# A minibinder against a DinB family protein

The target is a DinB family protein from Cytophagales. Its binding site combines helical surfaces with neighboring loops and short strands.

Target sequence: MTIPEIQQTLTDRYRAFLSLTAPLTDAQFYAPTAEGKWSVAETLQHLYLSARPVARLLAGPRDGLHSFGKPVGPSRPYAQLVADYRQALVDNGIKAPASMSARAEDLAERATVENNFAAAHQRVVDVLANWTDDDLESYQVPHPAMGLLTLREMLYFTAYHILHHLEPTRNYLSEKGLD

Starting binder, a helical miniprotein of 66 residues: MNVFREQLRRLAKLFERFKHSGNSAAREYAKDMLRMFLWFFDDSDEGSEEIREAAEEVRRILRASR

All structures and binding outcomes here are computed predictions, and none comes from an experiment. Each round modifies the reference, the best design so far. Target residues are marked as such, and all others belong to the binder.

## Helices 1 and 2

What happens with F4P+A26L? The pair is predicted to bind better and becomes the reference. In helix 1, P4 keeps phenylalanine's contact with target N92 but gives up target I94. In helix 2, L26 meets target G64 and F68 as alanine did, perhaps filling the space more fully. R17 also gains a hydrogen bond to the backbone of target S67. Either substitution could be responsible.

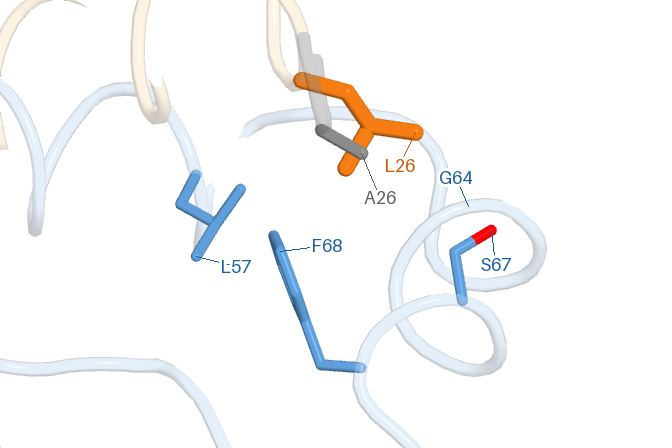
A26L near target G64 and F68, with the old side chain gray, the new one orange and target residues blue. The close-ups each come from a single predicted structure, whose polar contacts are dashed; the text counts only contacts that most of the models share.

How does P4Q+A25K fare? The modelled interface deteriorates. Q4 hydrogen-bonds to target N92, and K25 reaches target G60 from a previously marginal position in helix 2. However, R17 loses target S67 and L11 loses target P144, which may outweigh the additions.

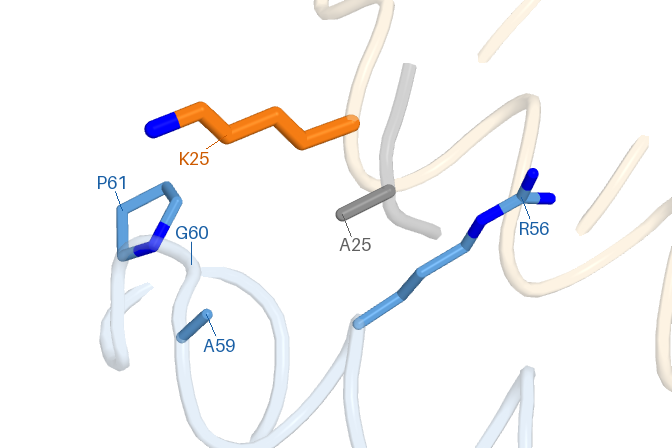
A25K near target R56, G60 and P61.

What about E28R+M36Q, both in helix 2? This is computed to be favorable and is carried forward. E28 had no stable contact, whereas R28 lies against the like-charged target R56. Q36 retains methionine's contact with target P144 but not target S50. M33 gains target P142, while D32 loses a salt bridge to target R52. These contacts do not readily explain the gain.

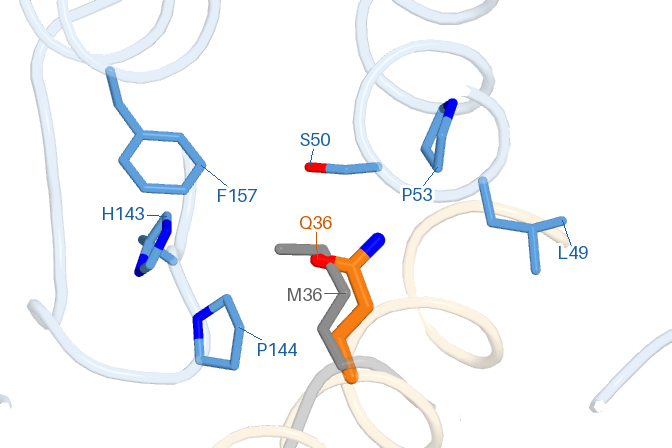
M36Q near target L49, S50 and P144.

Does W39F+E46G help? It is expected to reduce affinity. Late in helix 2, tryptophan covers target H46, L49, S50 and S101, while the smaller phenylalanine meets target W38 and H46. Glycine removes loop residue E46's glancing contact with target G93 and K95, and F40 loses target L89. Reduced packing is a plausible cause.

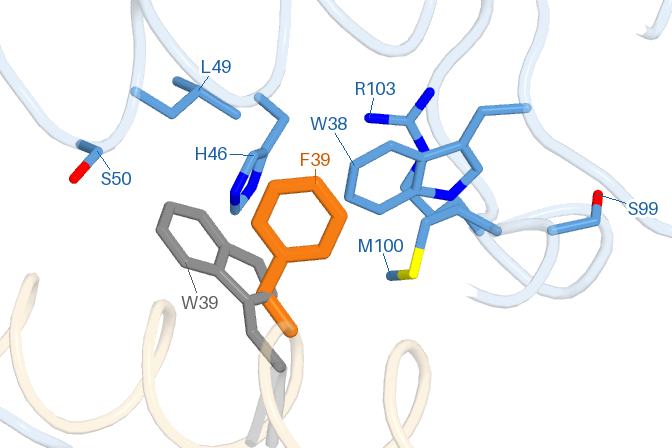
W39F near target W38, H46, L49 and S50.

## Facing the target's 141–148 segment

What does R10L+M33R do? The variant is predicted to bind more weakly. L10 keeps target L148 and adds target P142. In helix 2, R33 trades target P53 and P142 for target P144 and M154. Placing a charge among these nonpolar residues may cost more than a new salt bridge from D32 to target R56 repays.

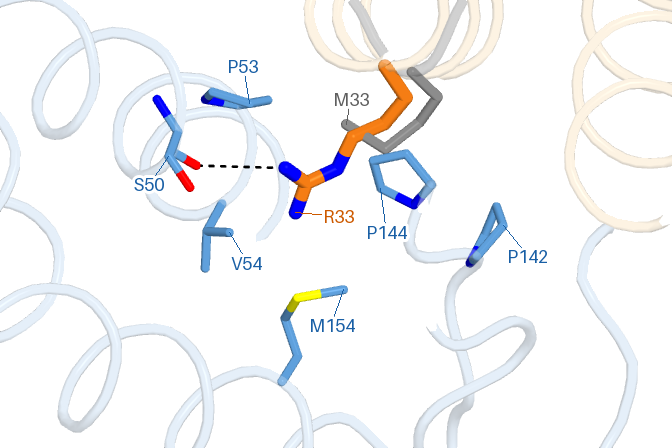
M33R near target P53, P142, P144 and M154.

And Q7I+R10I, in helix 1? The modelled interface improves, giving a new reference. Glutamine only grazed this segment, but I7 rests along target P144, A145, M146 and G147. I10 retains arginine's contact with target L148. Nonpolar side chains probably suit this largely nonpolar stretch.

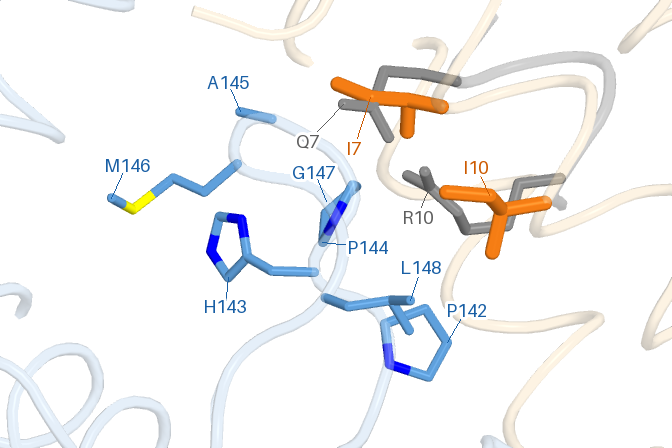
Q7I+R10I beside target P144 through L148.

What follows from M33F+F40A? Predicted binding is far worse, and no reliable pose emerges. In the reference, M33 touches target P53 and P144, while F40, also in helix 2, nestles among target Y85, L89, I94, H143, P144 and A145. Alanine would leave that pocket largely empty, although a rigid ring at 33 could also be responsible.

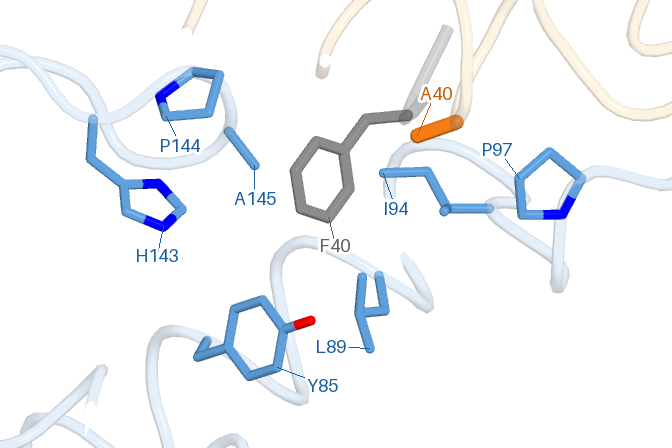
F40A near target Y85, L89, I94 and P144, with the variant overlaid on the reference pose.

## Helix 2 and the following loop

What does the loop substitution D43F bring? Predicted affinity is essentially unchanged, so the reference stays. Phenylalanine leans on target P97 and S99, which aspartate only brushed. Extra contact at this edge apparently adds little.

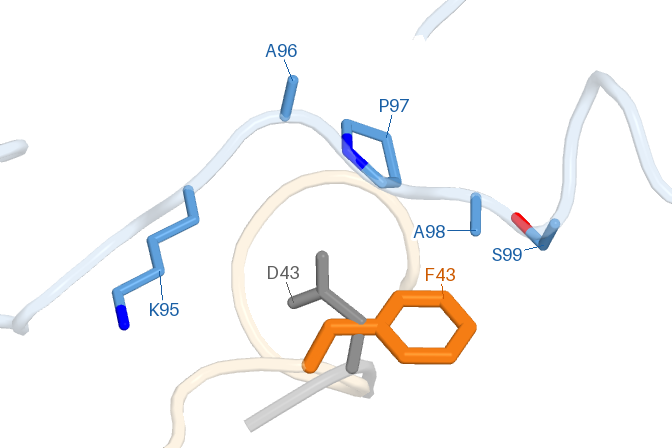
D43F near target P97 and S99.

How about L26Y+W39Y? The pair is computed to be roughly neutral and is not kept. Y26 extends leucine's contacts to target L57 and L65 and hydrogen-bonds to the backbone of target P61, G64 and L65. Y39 hydrogen-bonds to target H46 but exchanges target L49 and S50 for target W38 and P97. Gains and losses may cancel.

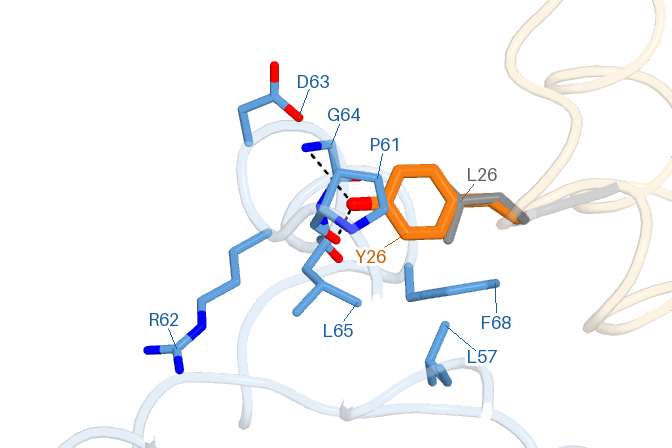
L26Y near target L57, P61, G64, L65 and F68.

What is the effect of I7N+F41T? The design is predicted to bind worse. N7 replaces isoleucine's packing with hydrogen bonds to the backbone of target P144 and A145. At the end of helix 2, T41 loses phenylalanine's hold on target N92, I94 and A145. The new polar bonds, which must compete with water, seem not to replace the lost packing.

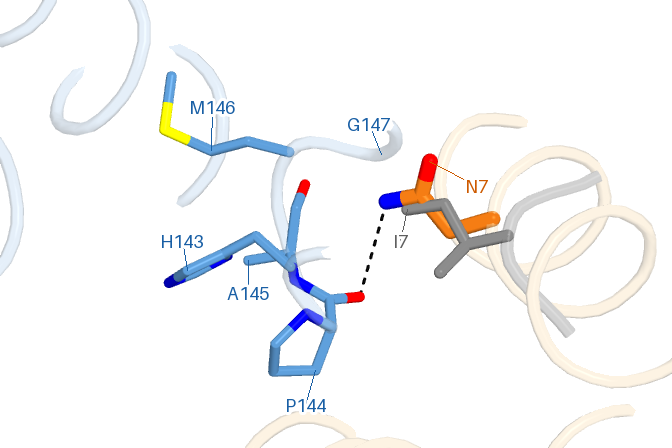
I7N beside target P144 and A145.

## Around the target's prolines

Where does L11S+F37K lead? The modelled interface deteriorates sharply. Serine abandons L11's contact with target P142. F37, in helix 2, only skimmed target P144, whereas K37 contacts it and hydrogen-bonds to its backbone. I10, R17 and F40 each lose contact elsewhere, suggesting that one or both original residues support the surrounding interface.

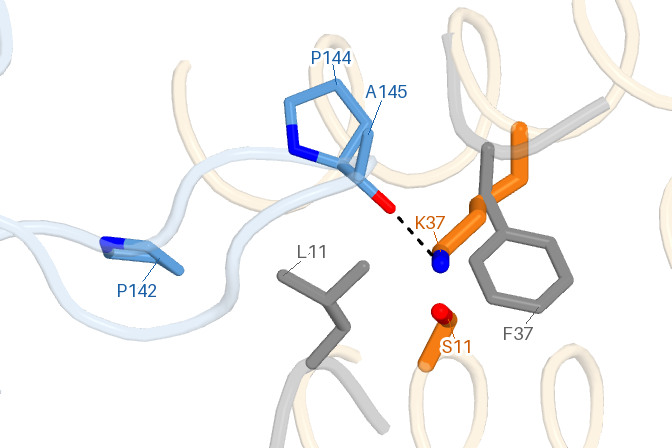
L11S+F37K near target P142 and P144.

What comes of Y29F+M33W, in helix 2? It is computed to be unfavorable. Without the hydroxyl, F29 loses the hydrogen bond to the backbone of target P142, along with packing on target P53, V141 and P142. W33 takes over those surfaces but leaves target P144, and the binder shifts. The lost bond, the added bulk or both may be to blame.

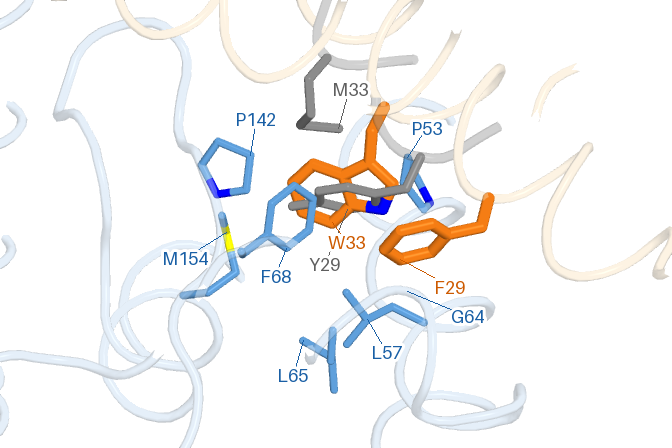
Y29F+M33W near target P53, L57, F68 and P142.

## The loop and the flanks of helix 2

Does S44Q matter? It is expected to enhance affinity and joins the reference. Serine had no lasting contact, and glutamine just reaches from the binder's loop to target G93, I94 and K95. So light a touch does not clearly explain the gain.

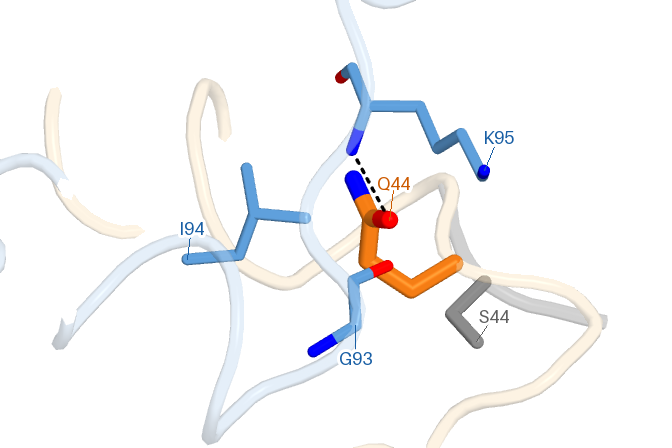
S44Q near target G93, I94 and K95.

What about A30V, in helix 2? The variant is predicted to bind more tightly and is retained. Valine reaches target F68, which alanine did not, although L14 loses target P142. The added methyl groups probably fill a gap beside the aromatic ring.

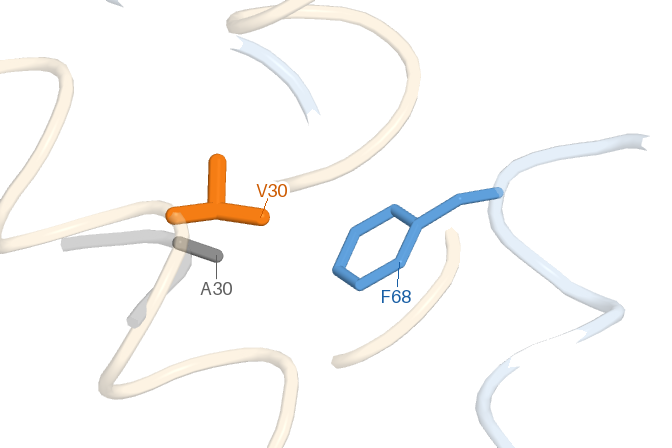
A30V beside target F68.

How does M33L+L38I turn out? It is computed to be strongly unfavorable, with no dependable pose. M33 had bridged target P53 and P144, while L38 made no consistent target contact. Branched leucine may fit less well than flexible methionine, or isoleucine may disturb helix 2.

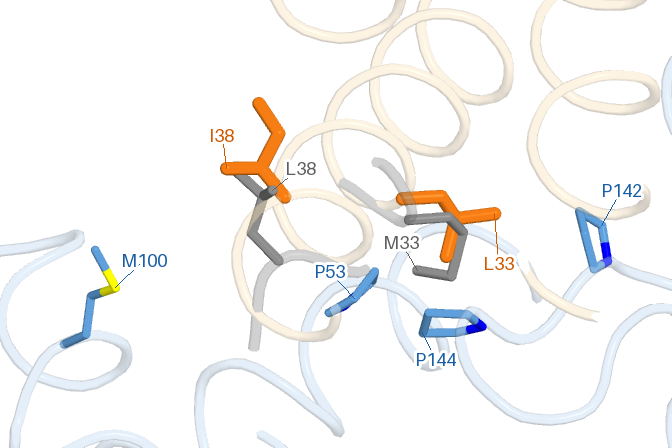
M33L+L38I with target P53, M100, P142 and P144.

What does F37A do alone? Predicted binding weakens. Alanine packs against target P144, which the ring only grazed, yet I10 loses target L148, F40 loses target Y85 and F41 loses target A145. F37 may therefore brace the residues that make those contacts.

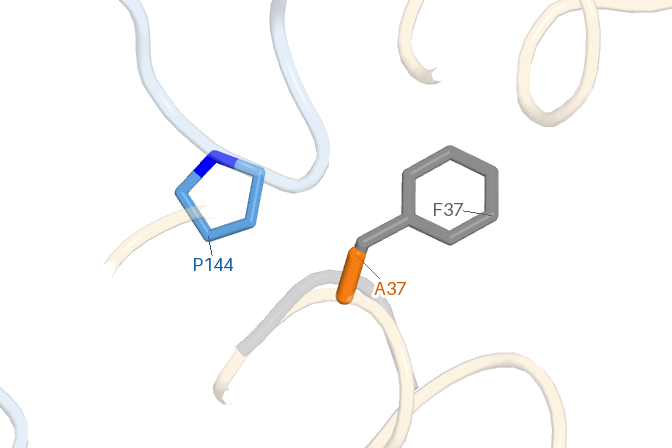
F37A beside target P144.

## Helix 3

What if the change is F37A+R52K? This is expected to reduce affinity. A37, like F37, only skims target P144, and neither arginine nor lysine at 52 in helix 3 holds a target contact. I10 again loses target L148, and F41 loses target N92 and I94. The conservative swap does not rescue F37A.

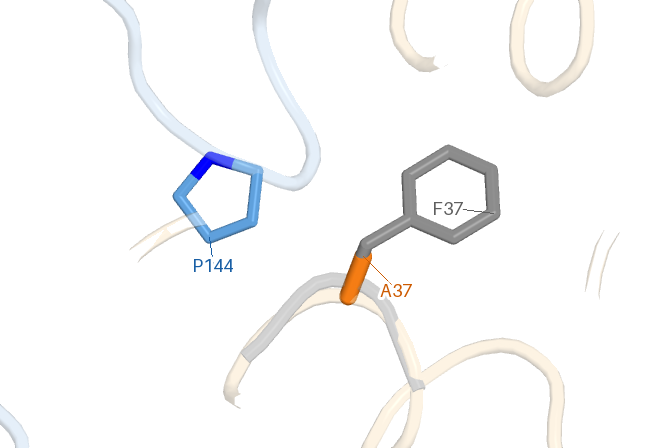
F37A near target P144.

And A54L? The modelled interface is about the same, and the reference stands. Neither residue engages the target from this helix 3 position, which probably explains the indifference.

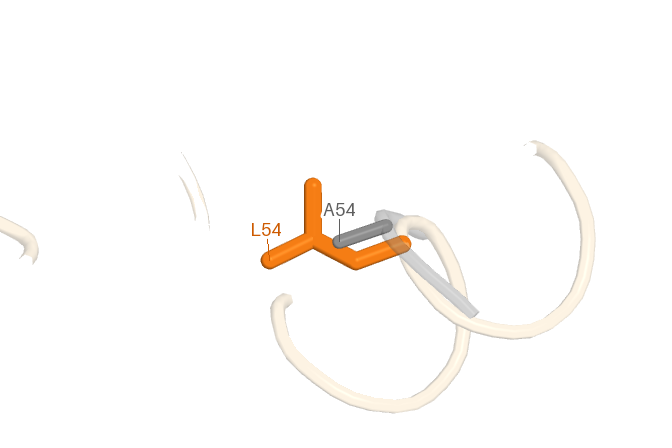
A54L, with no target residue close enough to draw.

## What the target wants

The best design carries F4P+Q7I+R10I+A26L+E28R+A30V+M36Q+S44Q. It is predicted to bind far better than the start, with a confidently modelled interface.

Final sequence: MNVPREILRILAKLFERFKHSGNSALRRYVKDMLRQFLWFFDDQDEGSEEIREAAEEVRRILRASR

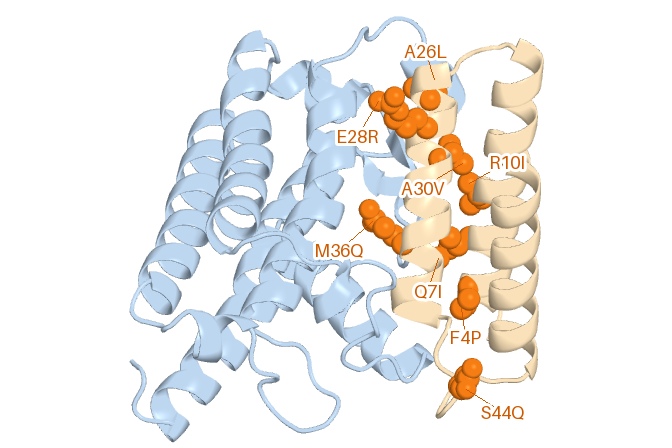
The final complex, with the target pale blue, the binder pale orange and substituted side chains as orange spheres.

The predictions favor a largely nonpolar face across helices 1 and 2. I7, I10 and L11 line the target's 142–148 stretch, while L14, F18, L26 and V30 gather around target F68. Y29 combines aromatic packing with a hydrogen bond to the backbone of target P142, and flexible M33 spans target P53 and P144. Large aromatics suit positions 39 to 41, with F40 in the pocket by target Y85, L89 and I94, and F37 appears to support them. Polar residues fit at Q36, which hydrogen-bonds to the backbone of target L49, and in the loop, at Q44 and at E46, which forms a salt bridge with target K95.

The predictions argue against shrinking F37 or trading nonpolar packing for polar side chains, even when hydrogen bonds result. Every variant replacing M33 fares worse, though each carries another substitution, so the case for methionine remains an inference. Added bulk at 43 or 54 brings no predicted benefit.